A binder for this site on a Maribacter response regulator receiver domain-containing protein had to cover hydrophobic side chains while accommodating the acidic and basic groups beside them. Burying a nonpolar surface is generally favorable, but burying a charge without a partner is costly, and here the two kinds of residue shared one helix.

The target sequence was: MIQTIAIIDDDDIYRFASKRIINATNRTKNIQTYSNGEKAINFFEENLGHPHNLPDIIFLDLNMPIIDGWQFLDMFKLLKPKINKNIPIYIFSSSINPDDLIASKQIEEVSNYLVKPITEEKFLNIIDNLEIS

The starting design, a 73-residue minibinder, was: SLNLTPEQRRDFAKVAQTALLLGKSPEEVLRDWAESDDDSDDGRAALTKLRTFYAAYREDPEFRRELARRLAQ

Modelled complex:
Amino acid sequence: MIQTIAIIDDDDIYRFASKRIINATNRTKNIQTYSNGEKAINFFEENLGHPHNLPDIIFLDLNMPIIDGWQFLDMFKLLKPKINKNIPIYIFSSSINPDDLIASKQIEEVSNYLVKPITEEKFLNIIDNLEIS
Amino acid sequence: SLNLTPEQRRDFAKVAQTALLLGKSPEEVLRDWAESDDDSDDGRAALTKLRTFYAAYREDPEFRRELARRLAQ
């Protein structure tokens, strides 16, 4: 059971779909959604002293307007030392770009790089792998 | 034919694709999602779109026929 998941994706249909699909598994208690990376970073900065308000897992879209997923990762890296828990990030992208895949492997905070949409199978595989550790 | 904007056509395609991956019909997915009680500001924006699609699916034979054509590809 995961307490809180964050979904950061500018697409309102995919955010809604992801929220419904994940909730139907009954494997999480709370889902935060953000339409862009700036909103997510602002919330995390406001809650650095309240780690129970911060997500346990982040699902991140790379292709967002204004603050894209790469810029979010840069900003999150600066915040991470102030956060008193490990927050793995799973990238969900419209397609697999080999350069993006290689770049994502260089980022400690990124646990995997997957293709959208989030499905029950993809989500359960992620959760089951985290619970095995 | 249906009077959907290019944006509405892309949004509907996302619903249809998601339904296919879930092993469900687009009607089942639209009905389930449109009947959601998500009160968040974020959820309400998506629900407005989804409820429009569901109403069109139920009431417009041309919408249903267009959908069947897209899924046959």

The target helix presented I13, Y14, F16, A17 and I21 alongside the charged D12, R15, K19 and R20, with D11 and P117 in nearby loops. The binder met this surface with three helices and a loop. Its W33, A46, L47 and L50 gathered around target F16, while its K14, D32, D38, D42 and K49 formed salt bridges.

Nothing was measured in the laboratory: the structures were predicted, and each effect was judged from a computed assessment of the interface. Each variant was built from and compared with the best design up to that point, called the parent. Substitutions always refer to the binder.

The first variant combined Q17->E and S36->A, and the calculation registered essentially no change. In helix 1, E17 kept the hydrogen bond that glutamine had made to target Y14, as expected of a similarly shaped side chain that can also accept one. In the loop, A36 rested against target R20 as serine had. The starting design remained the parent.

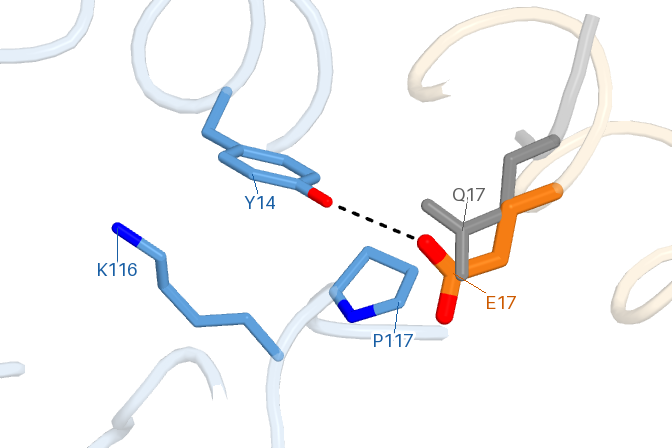
Q17->E near target Y14, K116 and P117, with the old side chain gray, the new one orange and target residues blue, as in all the close-ups. In every panel, a dashed line is a polar contact in that particular model; the text counts only contacts that most of the models share.

The substitution S36->Y was expected to reduce affinity sharply. Serine had lain against target R20, but with tyrosine the binder could not be placed reliably on the target. Since alanine had been tolerated, the loop probably lacked room for an aromatic ring.

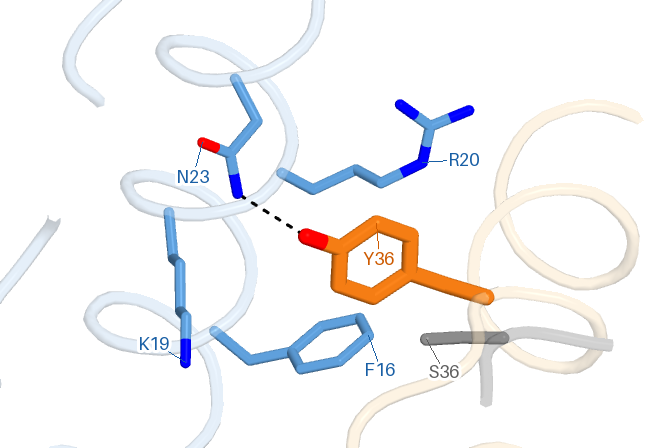
S36->Y with target F16, K19, R20 and N23.

For W33->H with D42->W, the predicted effect was strongly negative, and no dependable complex emerged. In the parent, W33 of helix 2 covered target F16, A17 and R20, while D42 of helix 3 formed a salt bridge with target R15 and a hydrogen bond to target T33. The variant both shrank a hydrophobic ring system and removed a paired charge, so either change could have been responsible.

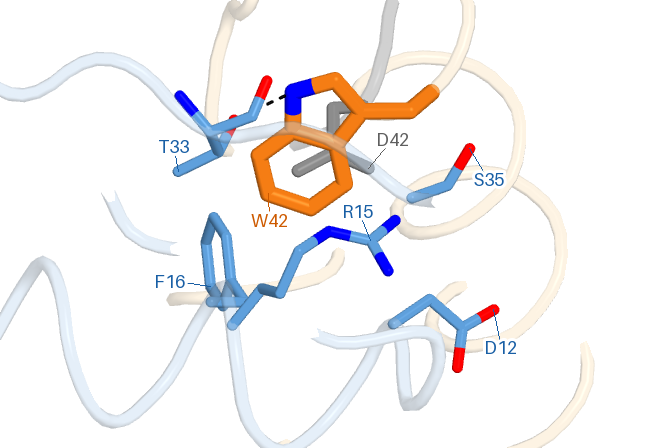
D42->W with target D12, R15, F16, T33 and S35.

On its own, W33->M was heavily disfavored by the calculation, which again left the binding mode uncertain. Methionine is hydrophobic, but it is slender and flexible. Hydrophobicity alone was apparently insufficient to replace the broad, flat face that tryptophan laid over target F16, A17 and R20.

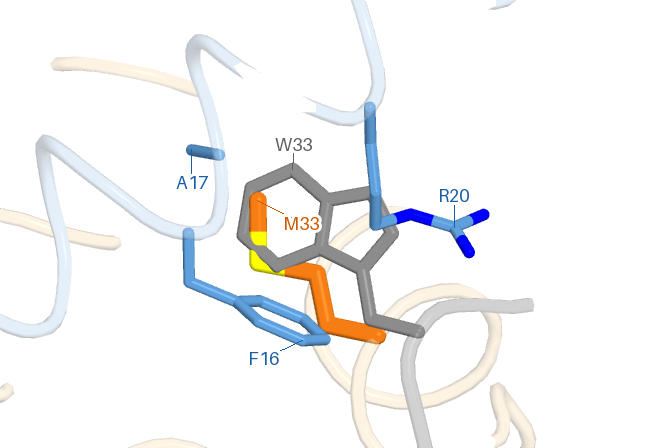
W33->M with target F16, A17 and R20.

Pairing W33->E with L47->Y was also expected to hurt badly, and yielded no trustworthy placement. Both original residues had contacted target F16. Glutamate might in principle have paired with target R20, but it brought a charge to a largely nonpolar patch, while tyrosine added bulk in helix 3. Their separate effects could not be resolved.

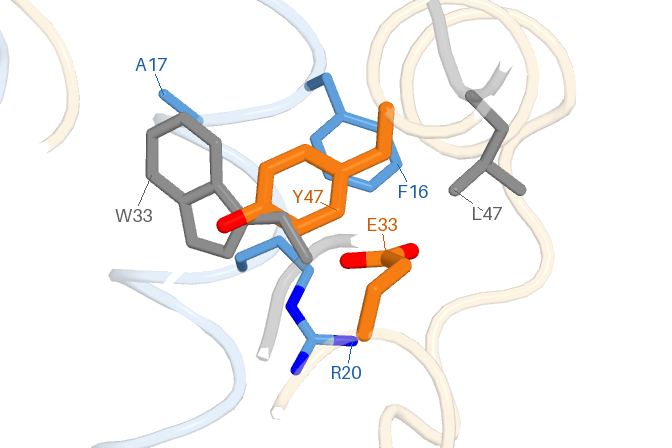
W33->E and L47->Y with target F16, A17 and R20, the variant laid onto the parent's pose.

The predicted effect of L50->K was roughly neutral. Leucine in helix 3 had nestled against target I13 and F16, whereas lysine only grazed target D12, and the binder shifted. Binder V15, Q17 and T18 gained contacts with target I13, P117 and A17, respectively. Binder D11 left target I13 and escaped its like-charge neighbor, target D12, while binder D32 lost its salt bridge to target R20. Gains and losses seemingly canceled, and the parent was retained.

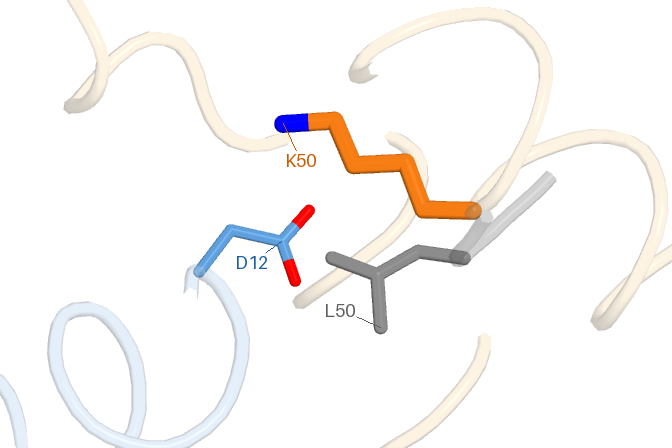
L50->K with target D12, the parent binder laid onto the variant's pose.

G43->M was expected to enhance affinity. Glycine in helix 3 had scarcely reached target F16, but methionine extended across target R15, F16, K19 and T33. Binder S36 also gained contact with target F16, and binder D42 settled against target T33. A flexible nonpolar chain can fit between an aromatic ring and the hydrocarbon stems of arginine and lysine, so it plausibly filled space that glycine had left empty. This variant became the parent.

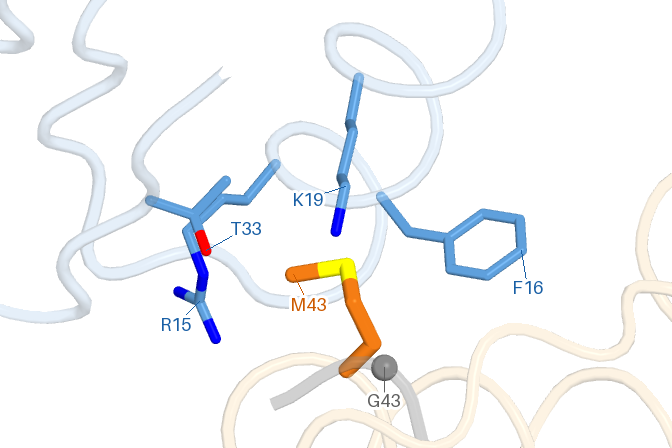
G43->M with target R15, F16, K19 and T33.

In that background, W33->F had a large negative predicted effect. Phenylalanine still contacted target F16, A17 and R20, and the losses appeared elsewhere: the salt bridge from binder D32 to target R20, and the contacts of binder M43 with target K19 and binder K49 with target I13. The smaller ring may have altered how this particular parent sat on the target helix.

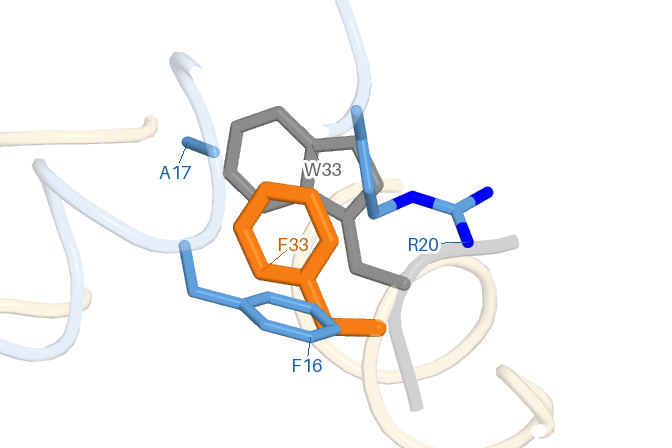
W33->F with target F16, A17 and R20.

The calculation strongly disfavored D42->S together with K49->E and found no reliable arrangement of the partners. Binder D42 had been bonded to target R15 and T33, and binder K49 had bridged to target D12 while touching target I13. Serine could not supply a salt bridge, and glutamate would have set one acid against another. Both were plausible liabilities in helix 3.

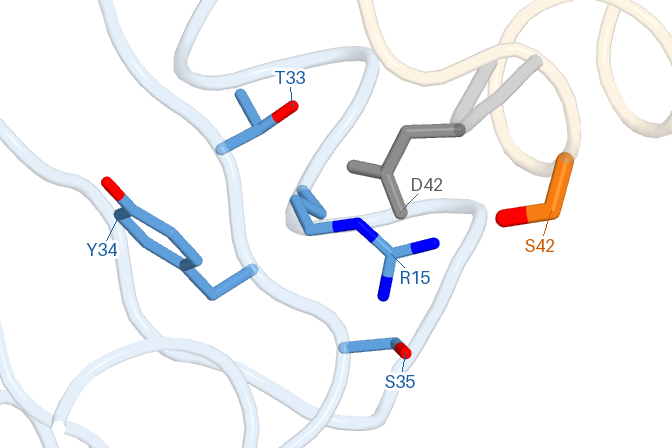
D42->S with target R15, Y34, S35 and T33, the variant laid onto the parent's pose.

A variant carrying S36->K and A45->G was expected to lose much of its affinity. Serine had contacted target F16 and hydrogen-bonded to target R20, whereas lysine only brushed that arginine. Binder D32 also lost its salt bridge and backbone hydrogen bond to target R20. Position 45 remained at the fringe of target D12. Repulsion between lysine and arginine was one possible cause, and the tendency of glycine to destabilize a helix was another.

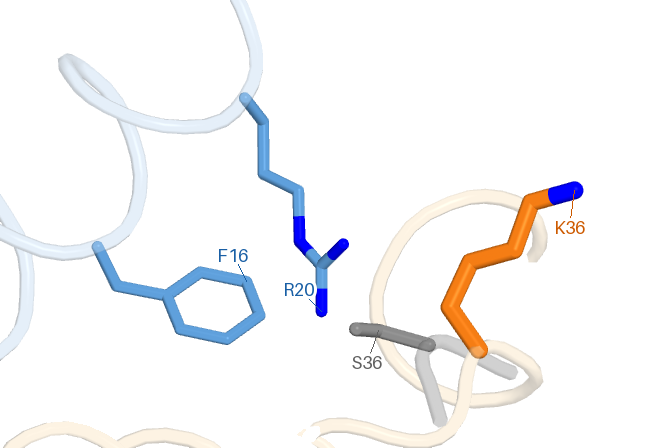
S36->K with target F16 and R20.

K14->Y with D38->E gave a markedly negative predicted effect. Tyrosine in helix 1 kept contact with target I13 and Y14 and reached target A17 and P117, but gave up the lysine's salt bridge to target D11, which binder R10 took over. In the loop, E38 retained the bridge to target K19, added one to target R20 and touched target F16. Binder L21 moved from target P117 to I21, binder Q17 lost its hydrogen bond to target Y14, and binder D11 drew away from target D12. With gains as well as losses, the contacts did not readily explain so large a decline.

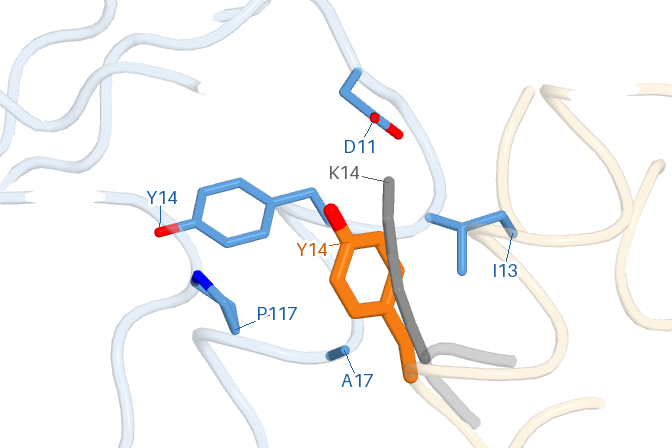
K14->Y with target D11, I13, Y14, A17 and P117, the parent binder laid onto the variant's pose.

D38->P with K49->R was expected to hurt severely, and the complex could not be modeled with confidence. Proline removed the acid that had paired with target K19 and would have constrained the loop. Arginine preserved the positive charge facing target D12, though in a bulkier form, so the result did not establish that position 49 required lysine specifically.

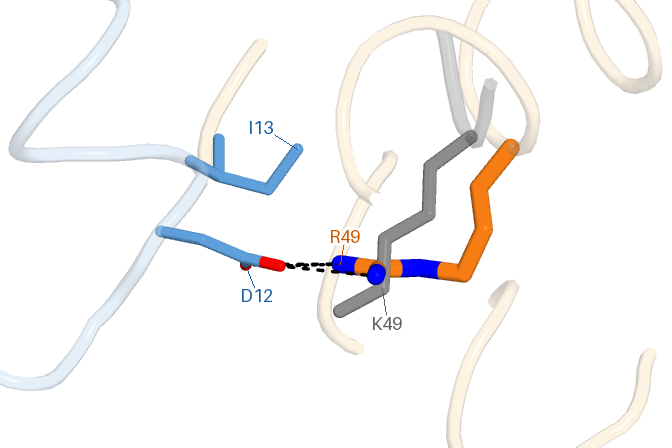
K49->R with target D12 and I13.

The combination of Q17->H and L21->R was favored by the calculation. Histidine maintained the hydrogen bond to target Y14, and arginine, which has a nonpolar stem of its own, lay against target P117 as leucine had. The new contact was elsewhere, between binder A46 and target I13. This modest difference did not clearly account for the gain, and neither substitution could be credited alone. Both were carried forward in the new parent.

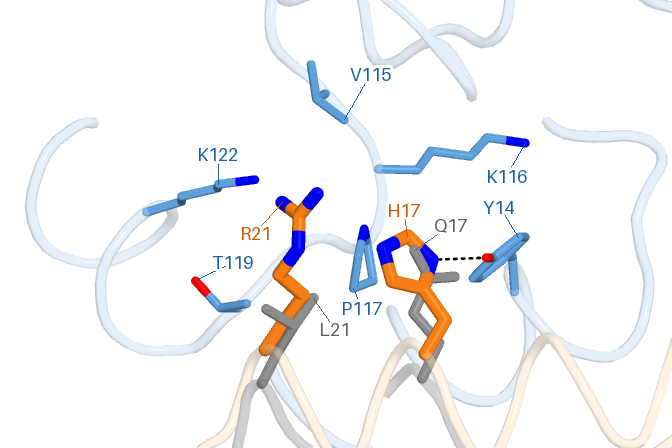
L21->R and Q17->H with target Y14, V115, K116, P117, T119 and K122.

For F12->Q with W33->F, the predicted effect was positive. Position 12 in helix 1 had no persistent target contact before or after, and F33 covered target F16, A17 and R20 as tryptophan had. Binder R21, however, moved from target P117 to V115, resting against it and hydrogen-bonding to its backbone. W33->F alone had been strongly disfavored in an earlier parent, so its effect apparently depended on context, whether Q12, the newly inherited H17 and R21, or both. This variant became the parent.

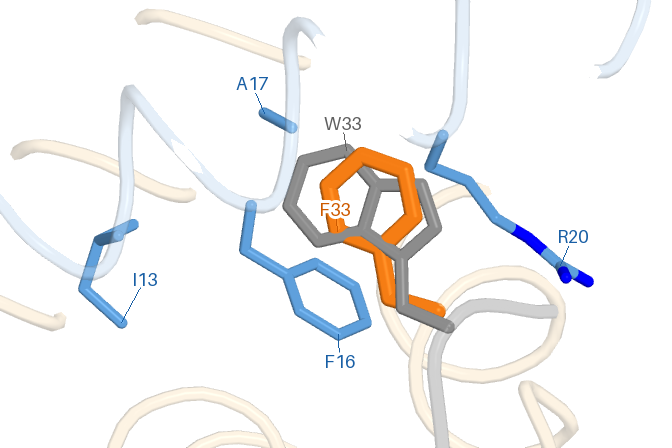
W33->F with target I13, F16, A17 and R20.

E35->K with K49->E was expected to reduce affinity greatly, leaving no well-defined complex. Binder E35 in helix 2 had been marginally in contact with target R20, while binder K49 bridged to target D12 and touched target I13. Each reversal would have put like charges near each other. K49->E had now appeared in two strongly disfavored variants, which cast suspicion on it without isolating it.

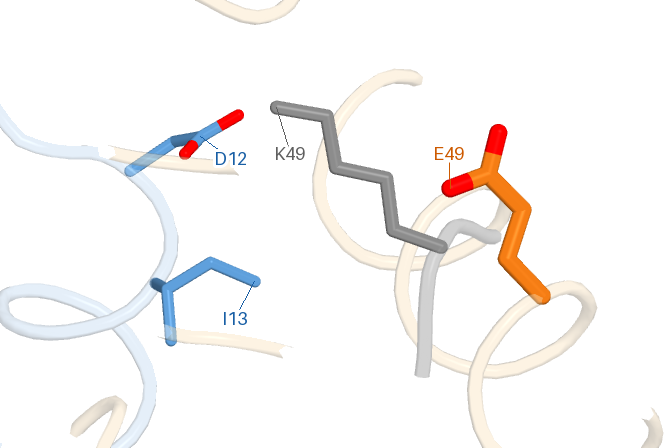
K49->E with target D12 and I13, the variant laid onto the parent's pose.

The calculation weighed heavily against R21->P with L50->I. Proline contacted target P117 and T119 but could not reproduce the arginine's hydrogen bond to the backbone of target V115, and it may have distorted helix 1. Binder T18 lost contact with target P117. Isoleucine, branched closer to the backbone than leucine, still reached target F16 but no longer I13.

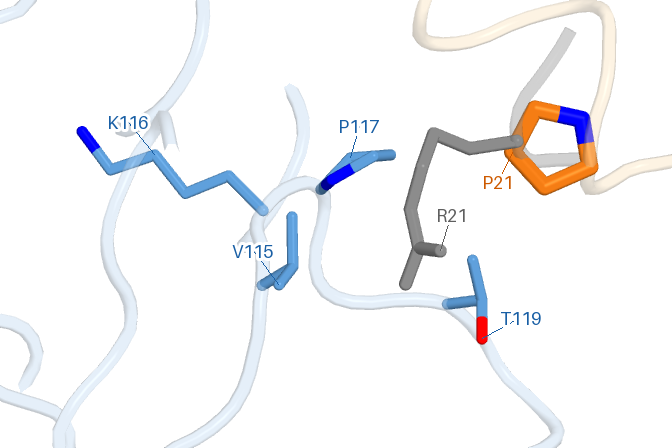
R21->P with target V115, K116, P117 and T119.

The single substitution R21->H likewise had a strongly negative predicted effect. Histidine lay against target P117 instead of engaging V115, and the contacts of binder T18 with target P117 and binder A46 with target I13 disappeared. In this parent, the reach and hydrogen-bond donors of arginine seemed to matter, as the proline variant had also suggested.

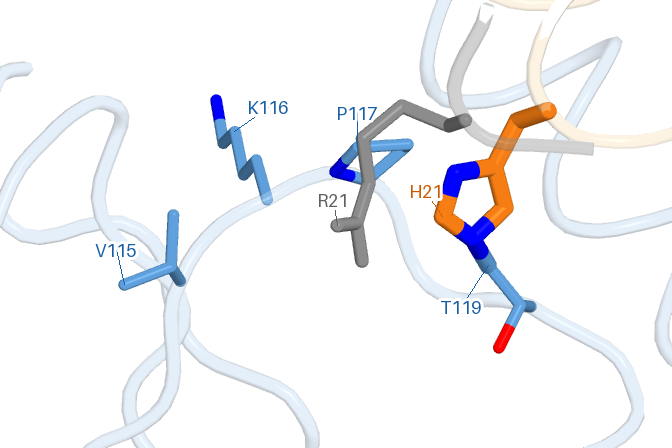
R21->H with target V115, K116, P117 and T119.

L47->P was expected to hurt substantially, and no credible binding mode was obtained. Leucine had contacted target F16 from helix 3. Proline has a shorter reach and lacks the backbone amide hydrogen that a helix needs, so it probably disturbed the segment that also carried binder M43, A46, K49 and L50.

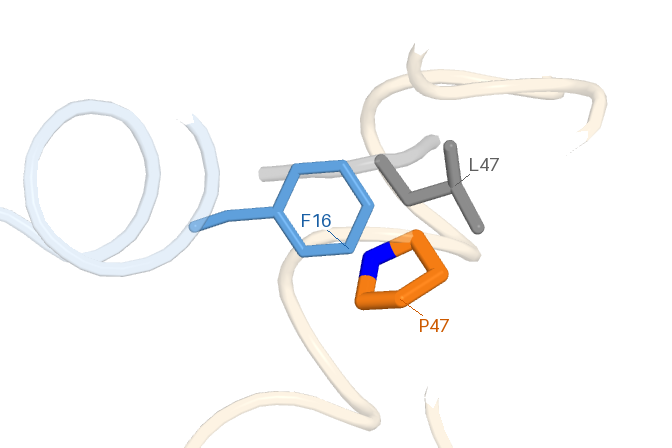
L47->P with target F16.

The best design overall carried F12->Q, Q17->H, L21->R, W33->F and G43->M. It had a confidently predicted interface and was strongly favored over the starting design by the calculation.

Its sequence was: SLNLTPEQRRDQAKVAHTALRLGKSPEEVLRDFAESDDDSDDMRAALTKLRTFYAAYREDPEFRRELARRLAQ

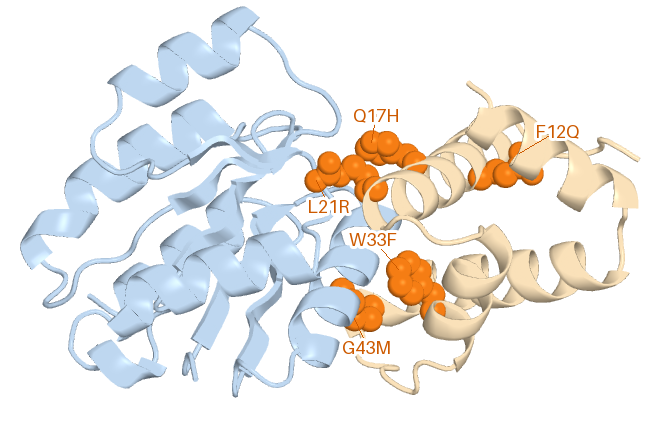
The whole final complex, with the target pale blue, the binder pale orange and side chains that differ from the start shown as orange spheres.

Taken together, the predictions favored a hydrophobic cover for target F16 and its neighbors, supplied by binder positions 33, 43, 46, 47 and 50. Methionine at 43 gave the only gain traceable to a single substitution. Position 33 was best served by a nonpolar aromatic ring, with tryptophan or phenylalanine preferred according to context. Position 50 was more forgiving, accepting lysine with a shift in pose.

Around that core, the favored designs kept complementary charges: binder D32, D38 and D42 faced target R20, K19 and R15, and binder K14 and K49 faced target D11 and D12, respectively, although none of these bridges was tested alone. They also had a hydrogen-bonding residue at 17 for target Y14, a small residue at 36 and, in the best design, arginine at 21 reaching the backbone of target V115. The predictions argued against bulk at 36, methionine or polar residues at 33, shortening the arginine at 21, proline in the contacting helices, and like charges facing each other across the established salt bridges.